Interviewer: What chemical problem does this site on the bacterial ribonuclease VapC pose?

Designer: Its helices mix greasy side chains with acidic and basic ones, so a binder has to cover nonpolar surface while accommodating the charges around it. All the structures and effects here are computed by a model, not measured.

Interviewer: The target sequence is MKYFLDSNIVIYFIKGKFRKIGEKLEEHEKDIVIPSVVLAELEYGARNSSDYEKTISVYKAFFDLYPTAVFDKKSSVEYGKLRKILSSNGIIIGPNDMMIAATVLANDGTLITHNVEEFSRVEGLLIEDWTTECVVK

The starting minibinder is MSKAIRAIKMIFKFLERIMKRVDIPEEYKKEFEKLLKEFEKIGDKDEEELEDFDEILRGFRREFIEDLLDDDDDDE

Predicted complex (target, then binder):
Amino acid sequence: MKYFLDSNIVIYFIKGKFRKIGEKLEEHEKDIVIPSVVLAELEYGARNSSDYEKTISVYKAFFDLYPTAVFDKKSSVEYGKLRKILSSNGIIIGPNDMMIAATVLANDGTLITHNVEEFSRVEGLLIEDWTTECVVK
Amino acid sequence: MSKAIRAIKMIFKFLERIMKRVDIPEEYKKEFEKLLKEFEKIGDKDEEELEDFDEILRGFRREFIEDLLDDDDDDE
Repeated sequence: MKYFLDSNIVIYFIKGKFRKIGEKLEEHEKDIVIPSVVLAELEYGARNSSDYEKTISVYKAFFDLYPTAVFDKKSSVEYGKLRKILSSNGIIIGPNDMMIAATVLANDGTLITHNVEEFSRVEGLLIEDWTTECVVK
Repeated sequence: MSKAIRAIKMIFKFLERIMKRVDIPEEYKKEFEKLLKEFEKIGDKDEEELEDFDEILRGFRREFIEDLLDDDDDDE
């Protein structure tokens, strides 16, 4: 199973906000993947900081640990499918969030996010929240 | 492997990679090395000691990251 990180999860780990994220990253080390749209969001975040070079270097120390999943032609097909379903049901989610979900679906993965309410609106998307005390027994 | 050990290992891995990429004040490098040696002494023998160490390490990480990312939390 591949685990795809959203931008907020990456930032939460970097800032040390939730101990569980580090535990899970170590546990699933070989199965972590970063969507290319998440890299785009992190790049923008670094450019909004007071010191781009330091900020992007810290972000690279993290995301260079893991492979990137690009938003490719297969992701485009999944994007069209999920957007049509959402649109037909009058559901609105963010455009970047749709591209992230499409990337995960194209790769048969699980999305790691704290924004469970928004992403749960995408049919067939497997979701885990590594910021909660989710006891699996 | 305990949850504490997993969290600690991930923190050390991340901080080591930052230190290879960014010019870091010597006092942070010395403290990082000190914390590594302290962790090696604990090993896997005492969960309470591991939990206490994890708390100390999280404090170091927070201070270190705040200084790097210009997360000035004061009104200065």

The first design changes binder arginine 17 to glutamine and arginine 58 to glutamate. What do those arginines touch?

Designer: Arg17 lies against the target's Ala61 and Leu65, hydrogen bonding to the Ala61 backbone, while Arg58 grazes target Arg19. The design is predicted to bind better and becomes the current lead. Gln17 keeps the packing without the bond, Glu58 settles against Arg19, and binder Arg62 reaches the target's Gly16 backbone. Removing repulsion near Arg19 may help, though neither mutation is isolated.

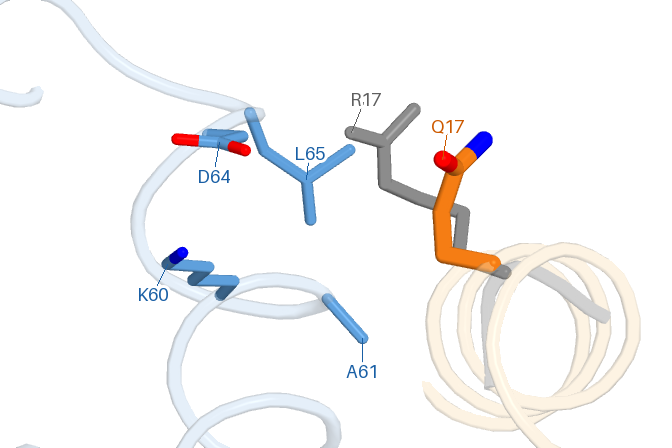
Arginine 17 to glutamine near target Ala61 and Leu65, with the old side chain gray, the new one orange and the target blue. These views use one predicted model apiece and draw its polar contacts as dashes; the discussion ignores those that don't recur across predictions.

Interviewer: What about glutamate 51 to aspartate, isoleucine 65 to leucine, aspartate 70 to glutamine and aspartate 75 to tyrosine?

Designer: Glu51 forms a salt bridge with target Arg19, Ile65 rests on target Ile14, and both aspartates are peripheral. This is expected to be a weaker binder. Leu65 keeps its contact, but the shorter Asp51 hardly reaches Arg19, and binder Asp71 loses target Lys15. The two missing salt bridges could explain it.

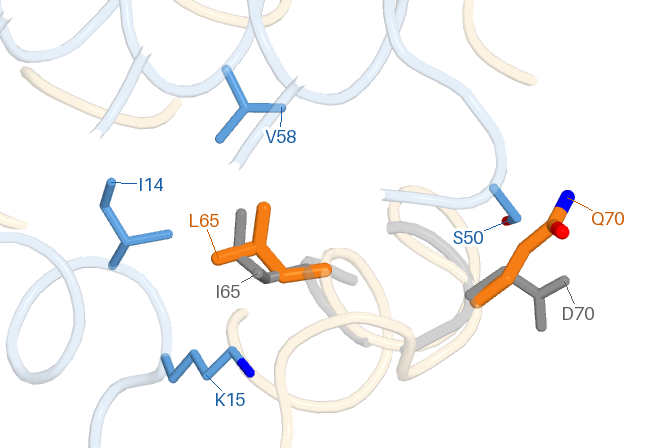
Isoleucine 65 to leucine and aspartate 70 to glutamine, with target Ile14 and Ser50.

Interviewer: And alanine 7 to lysine, isoleucine 65 to valine, leucine 68 to methionine and leucine 69 to alanine?

Designer: Ala7 meets the target's Glu23, Ile65 its Ile14, Leu68 its Lys54, and Leu69 its Thr55 and Val58. The design is predicted to bind far worse. The binder shifts, Met68 takes over Leu69's contacts, and Lys7 sits near target Arg19. Charge repulsion and the shrunken side chain at 69 are both plausible causes.

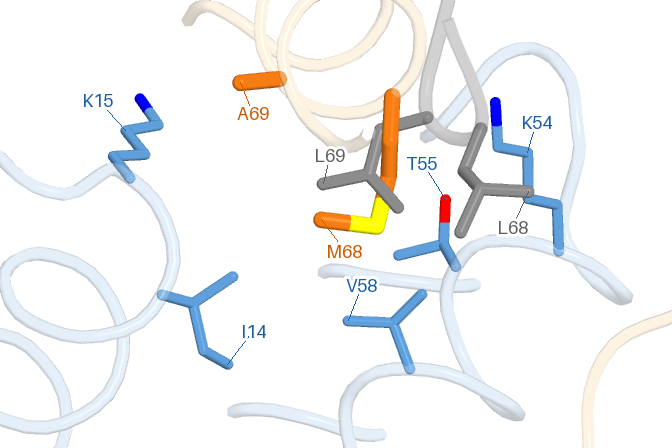
Leucine 68 to methionine and leucine 69 to alanine near target Lys54, Thr55 and Val58, with the old binder overlaid on the new pose.

Interviewer: Suppose we change phenylalanine 14 to asparagine and arginine 21 to histidine.

Designer: Phe14 nestles among the target's Phe13, Ile14, Ala61 and Phe62. Arg21 lies along its Lys60 and Ala61 and pairs with its Asp64. A much weaker binder is expected. Asn14 retains only Phe13, and His21 only Ala61, so the design probably suffers from losing hydrophobic burial and a salt bridge together.

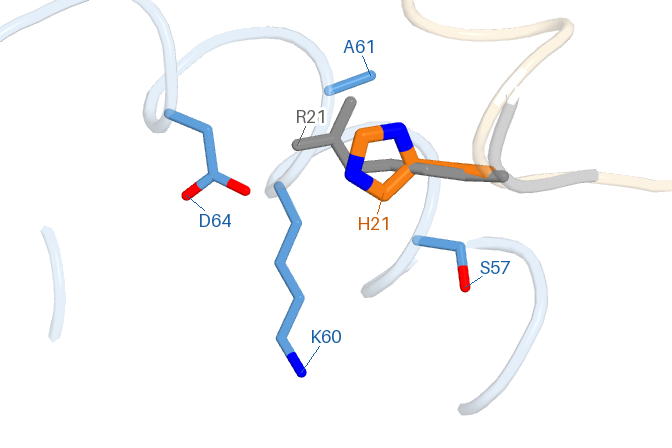
Arginine 21 to histidine beside target Lys60, Ala61 and Asp64.

Interviewer: How about lysine 3 to histidine, lysine 9 to tyrosine, arginine 21 to tryptophan and aspartate 70 to leucine?

Designer: Lys3 touches target Glu23, Lys9 and Arg21 pair with target Glu26 and Asp64, and Asp70 skims target Ser50. It is predicted to bind worse. His3 gains a hydrogen bond to Glu23 and Trp21 still packs, but both salt bridges disappear. These acids seem to prefer positive partners.

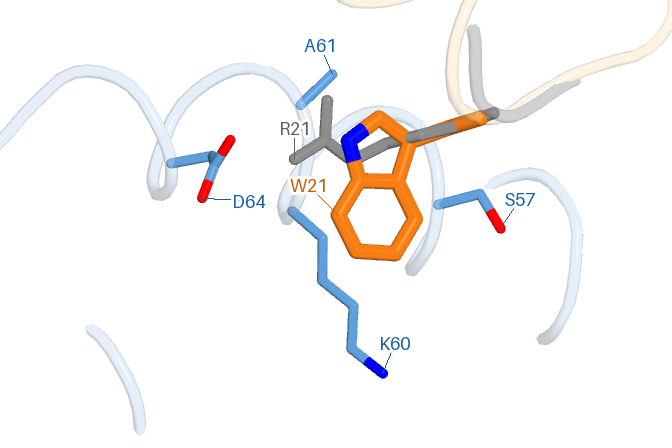
Arginine 21 to tryptophan beside target Lys60, Ala61 and Asp64.

Interviewer: Take isoleucine 18 to threonine, arginine 21 to glycine, valine 22 to glutamate and glutamate 51 to threonine.

Designer: Ile18 contacts target Ala61, Val22 brushes target Lys54 and Ser57, and Arg21 and Glu51 hold their salt bridges. This design is expected to be a far weaker binder. The model cannot place it reliably, so its contacts are unknown. Removing two charged partners and some nonpolar surface may be too much.

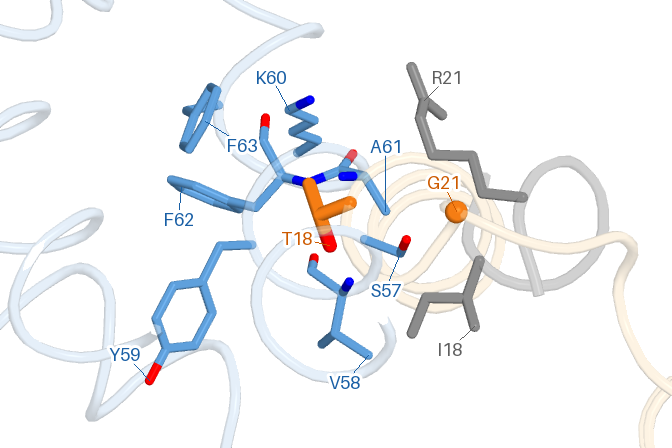
Arginine 21 to glycine and isoleucine 18 to threonine, overlaid on the earlier pose near target Val58, Lys60 and Ala61.

Interviewer: What happens with isoleucine 18 to valine, aspartate 54 to alanine, arginine 61 to histidine and aspartate 72 to serine?

Designer: Ile18 touches the target's Ala61, Asp54 pairs with its Arg19, and Arg61 bonds to its Phe13 backbone beside Gly16. Asp72 has no lasting contact. The design is predicted to bind better, so all four mutations enter the current lead. His61 hydrogen bonds to the backbone of target Phe13, Ile14 and Gly16, Val18 keeps Ala61, and Glu58 takes over Asp54's salt bridge. The compact ring may suit the backbone where that helix ends, though its contribution isn't isolated.

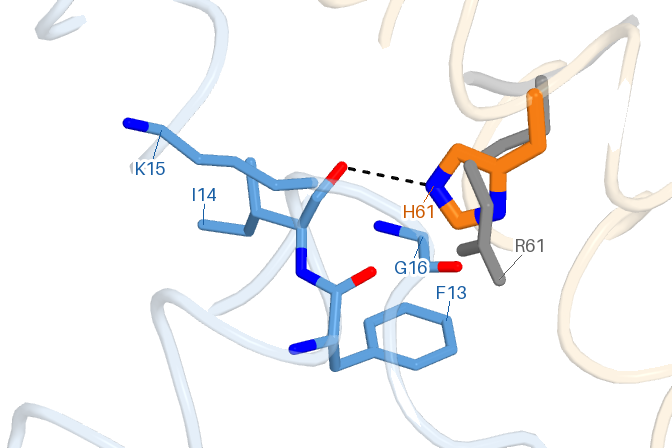
Arginine 61 to histidine with target Phe13, Ile14 and Gly16.

Interviewer: From there, what of arginine 6 to tyrosine and phenylalanine 14 to alanine?

Designer: Arg6 spans the target's Glu23, Glu26 and Glu27, pairing with Glu26, and Phe14 fills the hydrophobic patch. A weaker binder is expected. Tyr6 still covers those glutamates and binder Lys13 picks up Glu26, but Ala14 reaches only target Phe13. The vacated patch is the likelier cause.

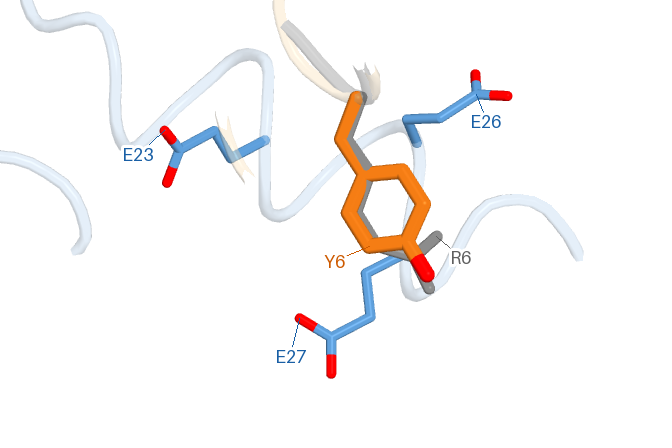
Arginine 6 to tyrosine against target Glu23, Glu26 and Glu27.

Interviewer: And glutamate 55 to leucine with arginine 62 to glutamine?

Designer: Glu55 is just within reach of target Arg19, and Arg62 bonds to the target's Gly16 backbone. It is predicted to bind about as well, and the current lead stays. Gln62 makes the same bond, which apparently needs no charge, and Leu55 remains marginal.

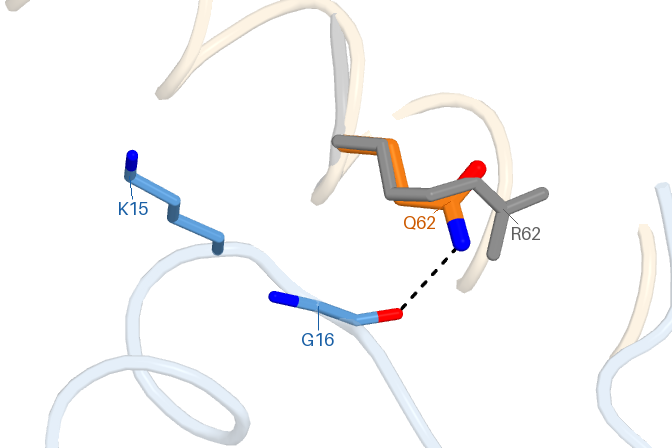
Arginine 62 to glutamine near target Lys15 and Gly16.

Interviewer: Consider arginine 6 to leucine and arginine 21 to lysine.

Designer: Their salt bridges go to target Glu26 and Asp64, respectively. This is expected to be an equally strong binder, and neither mutation is kept. Lys21 preserves the Asp64 pairing, Leu6 lies across the glutamates, and binder Lys13 again takes Glu26, which may compensate.

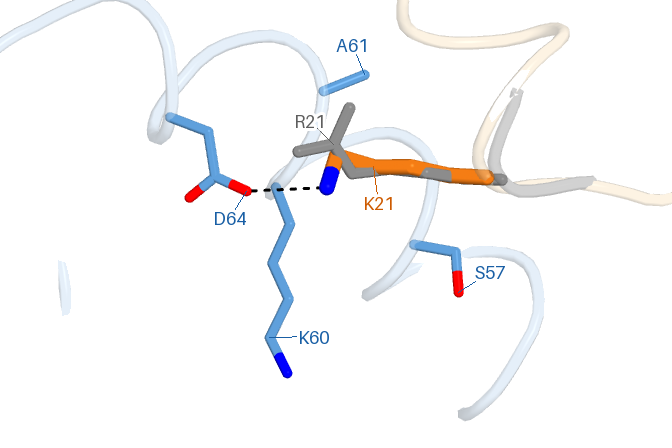
Arginine 21 to lysine beside target Lys60, Ala61 and Asp64.

Interviewer: What about arginine 6 to lysine and histidine 61 to tyrosine?

Designer: Arg6 sits on the target's glutamates, and His61 bonds to the backbone from its Phe13 to Gly16. The design is predicted to bind much worse. Lys6 finds a salt bridge with target Glu27, but Tyr61 moves toward target Phe18, and both it and Arg62 lose Gly16. Tyrosine is probably too long for this spot.

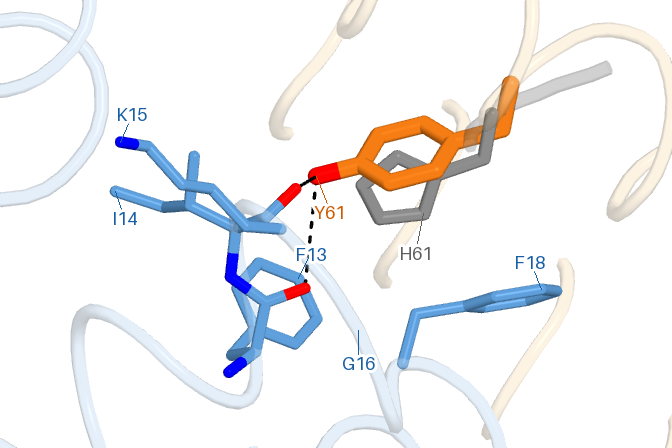
Histidine 61 to tyrosine with target Phe13, Ile14, Gly16 and Phe18.

Interviewer: Then valine 18 to glutamate, arginine 21 to serine, alanine 54 to glutamine and histidine 61 to leucine?

Designer: Val18 touches the target's Ala61, Arg21 pairs with its Asp64, Ala54 grazes its Arg19, and His61 holds its backbone. We expect a far weaker binder. Glu18 bonds to target Ser57, but Leu61 cannot hydrogen bond through its side chain, and the salt bridges from positions 21 and 51 vanish. Those polar losses probably add up.

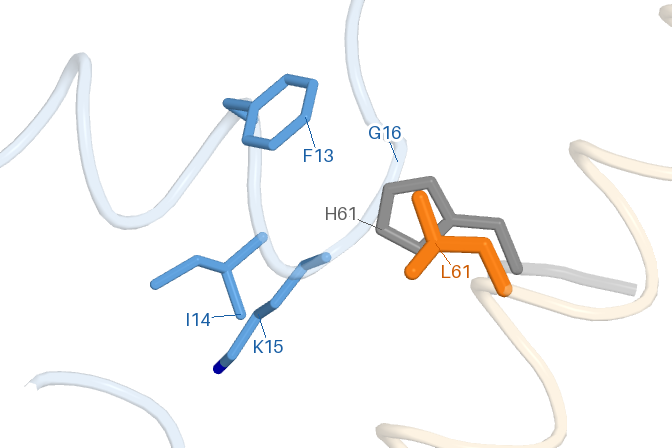
Histidine 61 to leucine with target Phe13, Ile14 and Gly16.

Interviewer: How does the binder respond to valine 22 to alanine, isoleucine 65 to glutamine, leucine 69 to methionine and glutamate 76 to aspartate?

Designer: Val22 meets the target's Lys54, Ile65 its Ile14, and Leu69 its Thr55 and Val58, while Glu76 is free. It is predicted to bind worse. Ala22 loses Lys54, Met69 slides toward target Tyr59, and His61 drops its Gly16 bond. Polar Gln65 may also be a poor cover for Ile14.

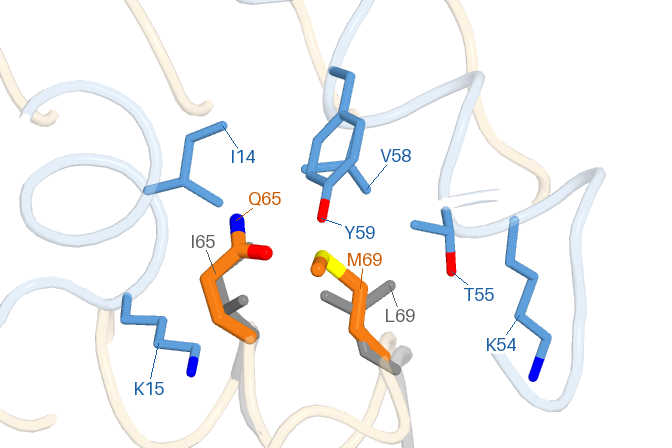
Leucine 69 to methionine and isoleucine 65 to glutamine near target Ile14, Val58 and Tyr59.

Interviewer: And lysine 3 to tyrosine, lysine 9 to tyrosine, arginine 62 to tyrosine and isoleucine 65 to phenylalanine?

Designer: The lysines sit by target Glu23 and Glu26, Arg62 bonds to target Gly16, and Ile65 covers target Ile14. The result is expected to be a weaker binder. Phe65 additionally reaches target Val58, but Leu68 loses it, and neither Tyr62 nor His61 bonds to Gly16. The added bulk may disturb the fit.

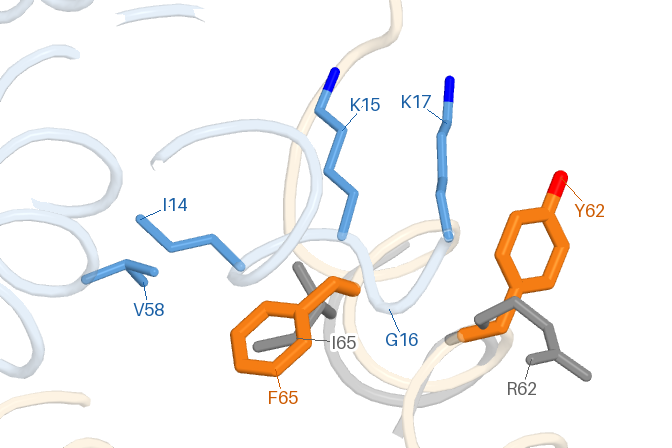
Arginine 62 to tyrosine and isoleucine 65 to phenylalanine near target Ile14, Gly16 and Val58.

Interviewer: What of lysine 3 to proline and alanine 7 to leucine?

Designer: Lys3 rests on target Glu23, and Ala7 on target Arg19. The design is predicted to bind much as the current lead does, and doesn't replace it. Pro3 keeps Glu23 and Leu7 adds target Gly22, suggesting room for uncharged bulk here.

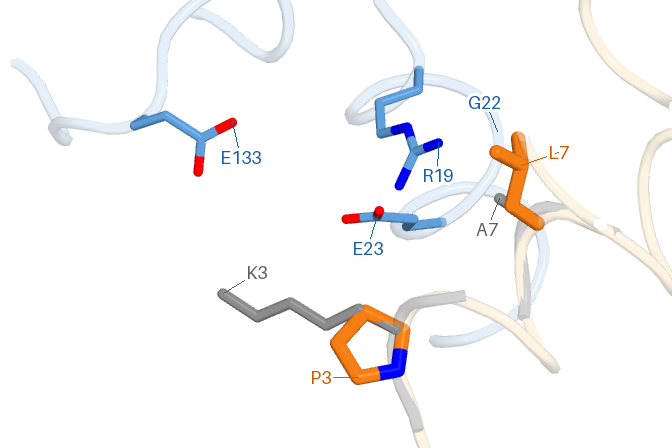
Alanine 7 to leucine and lysine 3 to proline near target Arg19, Gly22 and Glu23.

Interviewer: Take lysine 3 to serine, glutamate 58 to alanine, arginine 62 to methionine and glutamate 76 to glycine.

Designer: Lys3 touches the target's Glu23, Glu58 pairs with its Arg19, Arg62 bonds to its Gly16, and Glu76 is free. It is expected to be a comparable binder, so the current lead stands. The salt bridge and backbone bond both go, while Ser3 bonds to Arg19. That may compensate, or those contacts may simply be dispensable.

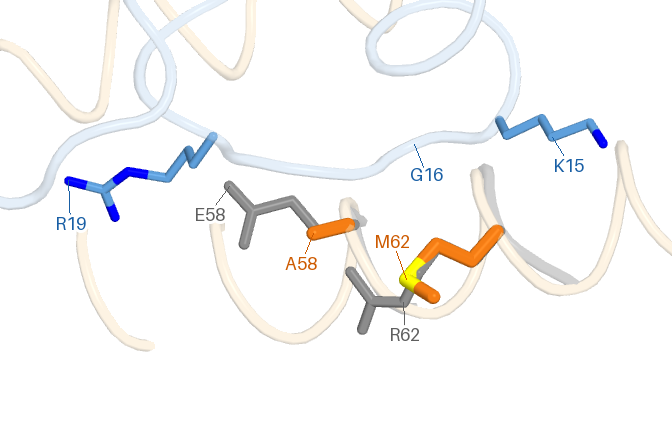
Arginine 62 to methionine and glutamate 58 to alanine near target Gly16 and Arg19.

Interviewer: How about arginine 6 to tyrosine, phenylalanine 14 to glycine, leucine 68 to tyrosine and glutamate 76 to lysine?

Designer: Arg6 covers the target's glutamates, Phe14 its hydrophobic patch, and Leu68 its Lys54 and Val58. Glu76 has no partner. This is predicted to bind far worse. Both tyrosines keep their packing, but Gly14 all but leaves the target, and His61 loses its Gly16 bond. Glycine likely empties the patch and may loosen the binder's helix.

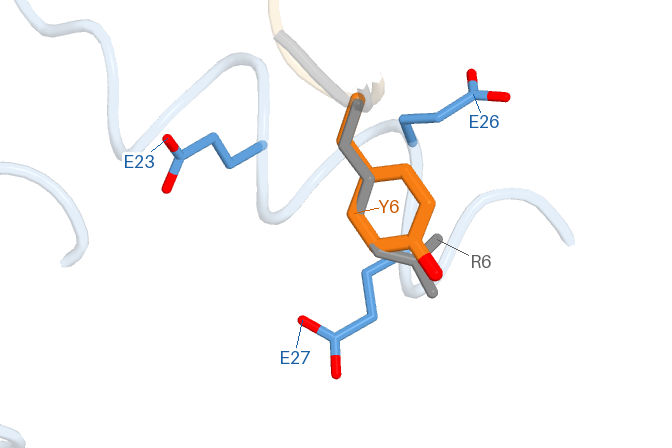
Arginine 6 to tyrosine against target Glu23, Glu26 and Glu27.

Interviewer: And arginine 6 to glutamate, alanine 7 to glycine, lysine 9 to arginine and phenylalanine 14 to methionine?

Designer: Arg6 pairs with target Glu26, which Lys9 only brushes. Ala7 touches target Arg19, and Phe14 fills the patch. A weaker binder is expected. Glu6 puts negative charge beside target Glu27, Gly7 loses Arg19, and Met14 keeps most of the patch but misses Ala61. Any of these could contribute.

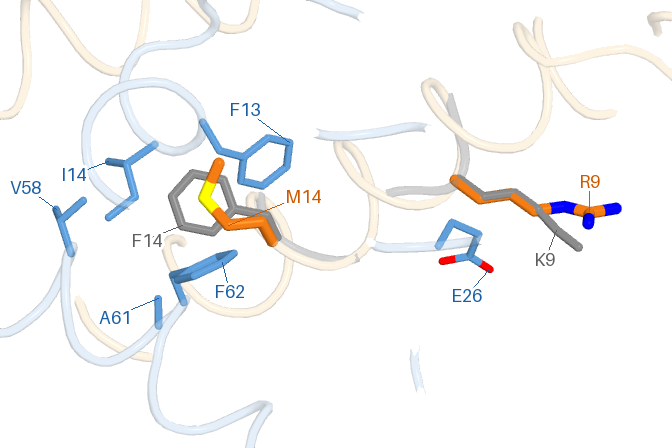
Phenylalanine 14 to methionine and lysine 9 to arginine, with target Phe13, Ile14, Glu26 and Phe62.

Interviewer: Which design comes out best overall?

Designer: The current lead, which carries Gln17, Val18, Ala54, Glu58, His61 and Ser72. It has a confidently modelled interface and is predicted to bind far better than the start. Its sequence is MSKAIRAIKMIFKFLEQVMKRVDIPEEYKKEFEKLLKEFEKIGDKDEEELEDFAEILEGFHREFIEDLLDDSDDDE

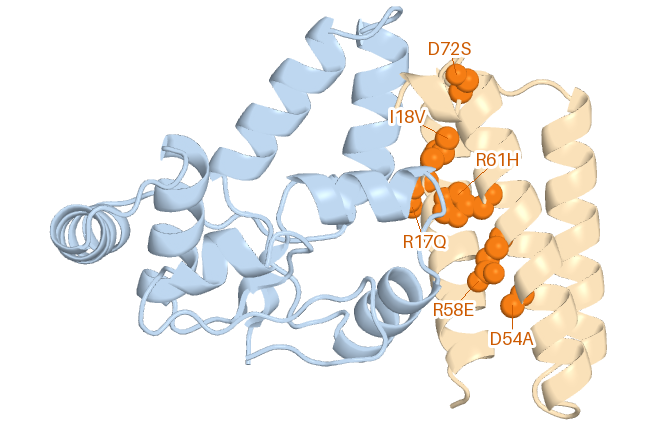
The final complex, with the target pale blue, the binder pale orange and side chains that differ from the start as orange spheres.

Interviewer: So what does this target want from a binder?

Designer: Most mutations come in groups, so single positions are inferences. The predictions favor a large hydrophobic residue at binder position 14, best phenylalanine, on the target's Phe13, Ile14, Ala61 and Phe62, with nonpolar support from Met10, Val18, Ile65, Leu68 and Leu69. They favor histidine at 61 for the target backbone from Phe13 to Gly16, arginine or lysine at 21 for target Asp64, and glutamate at 51 for target Arg19. Binder positions 3, 6, 55 and 62 look more forgiving. The predictions argue against shrinking position 14, putting tyrosine or leucine at 61, and placing positive charge near the target's Arg19 or negative charge near its glutamates.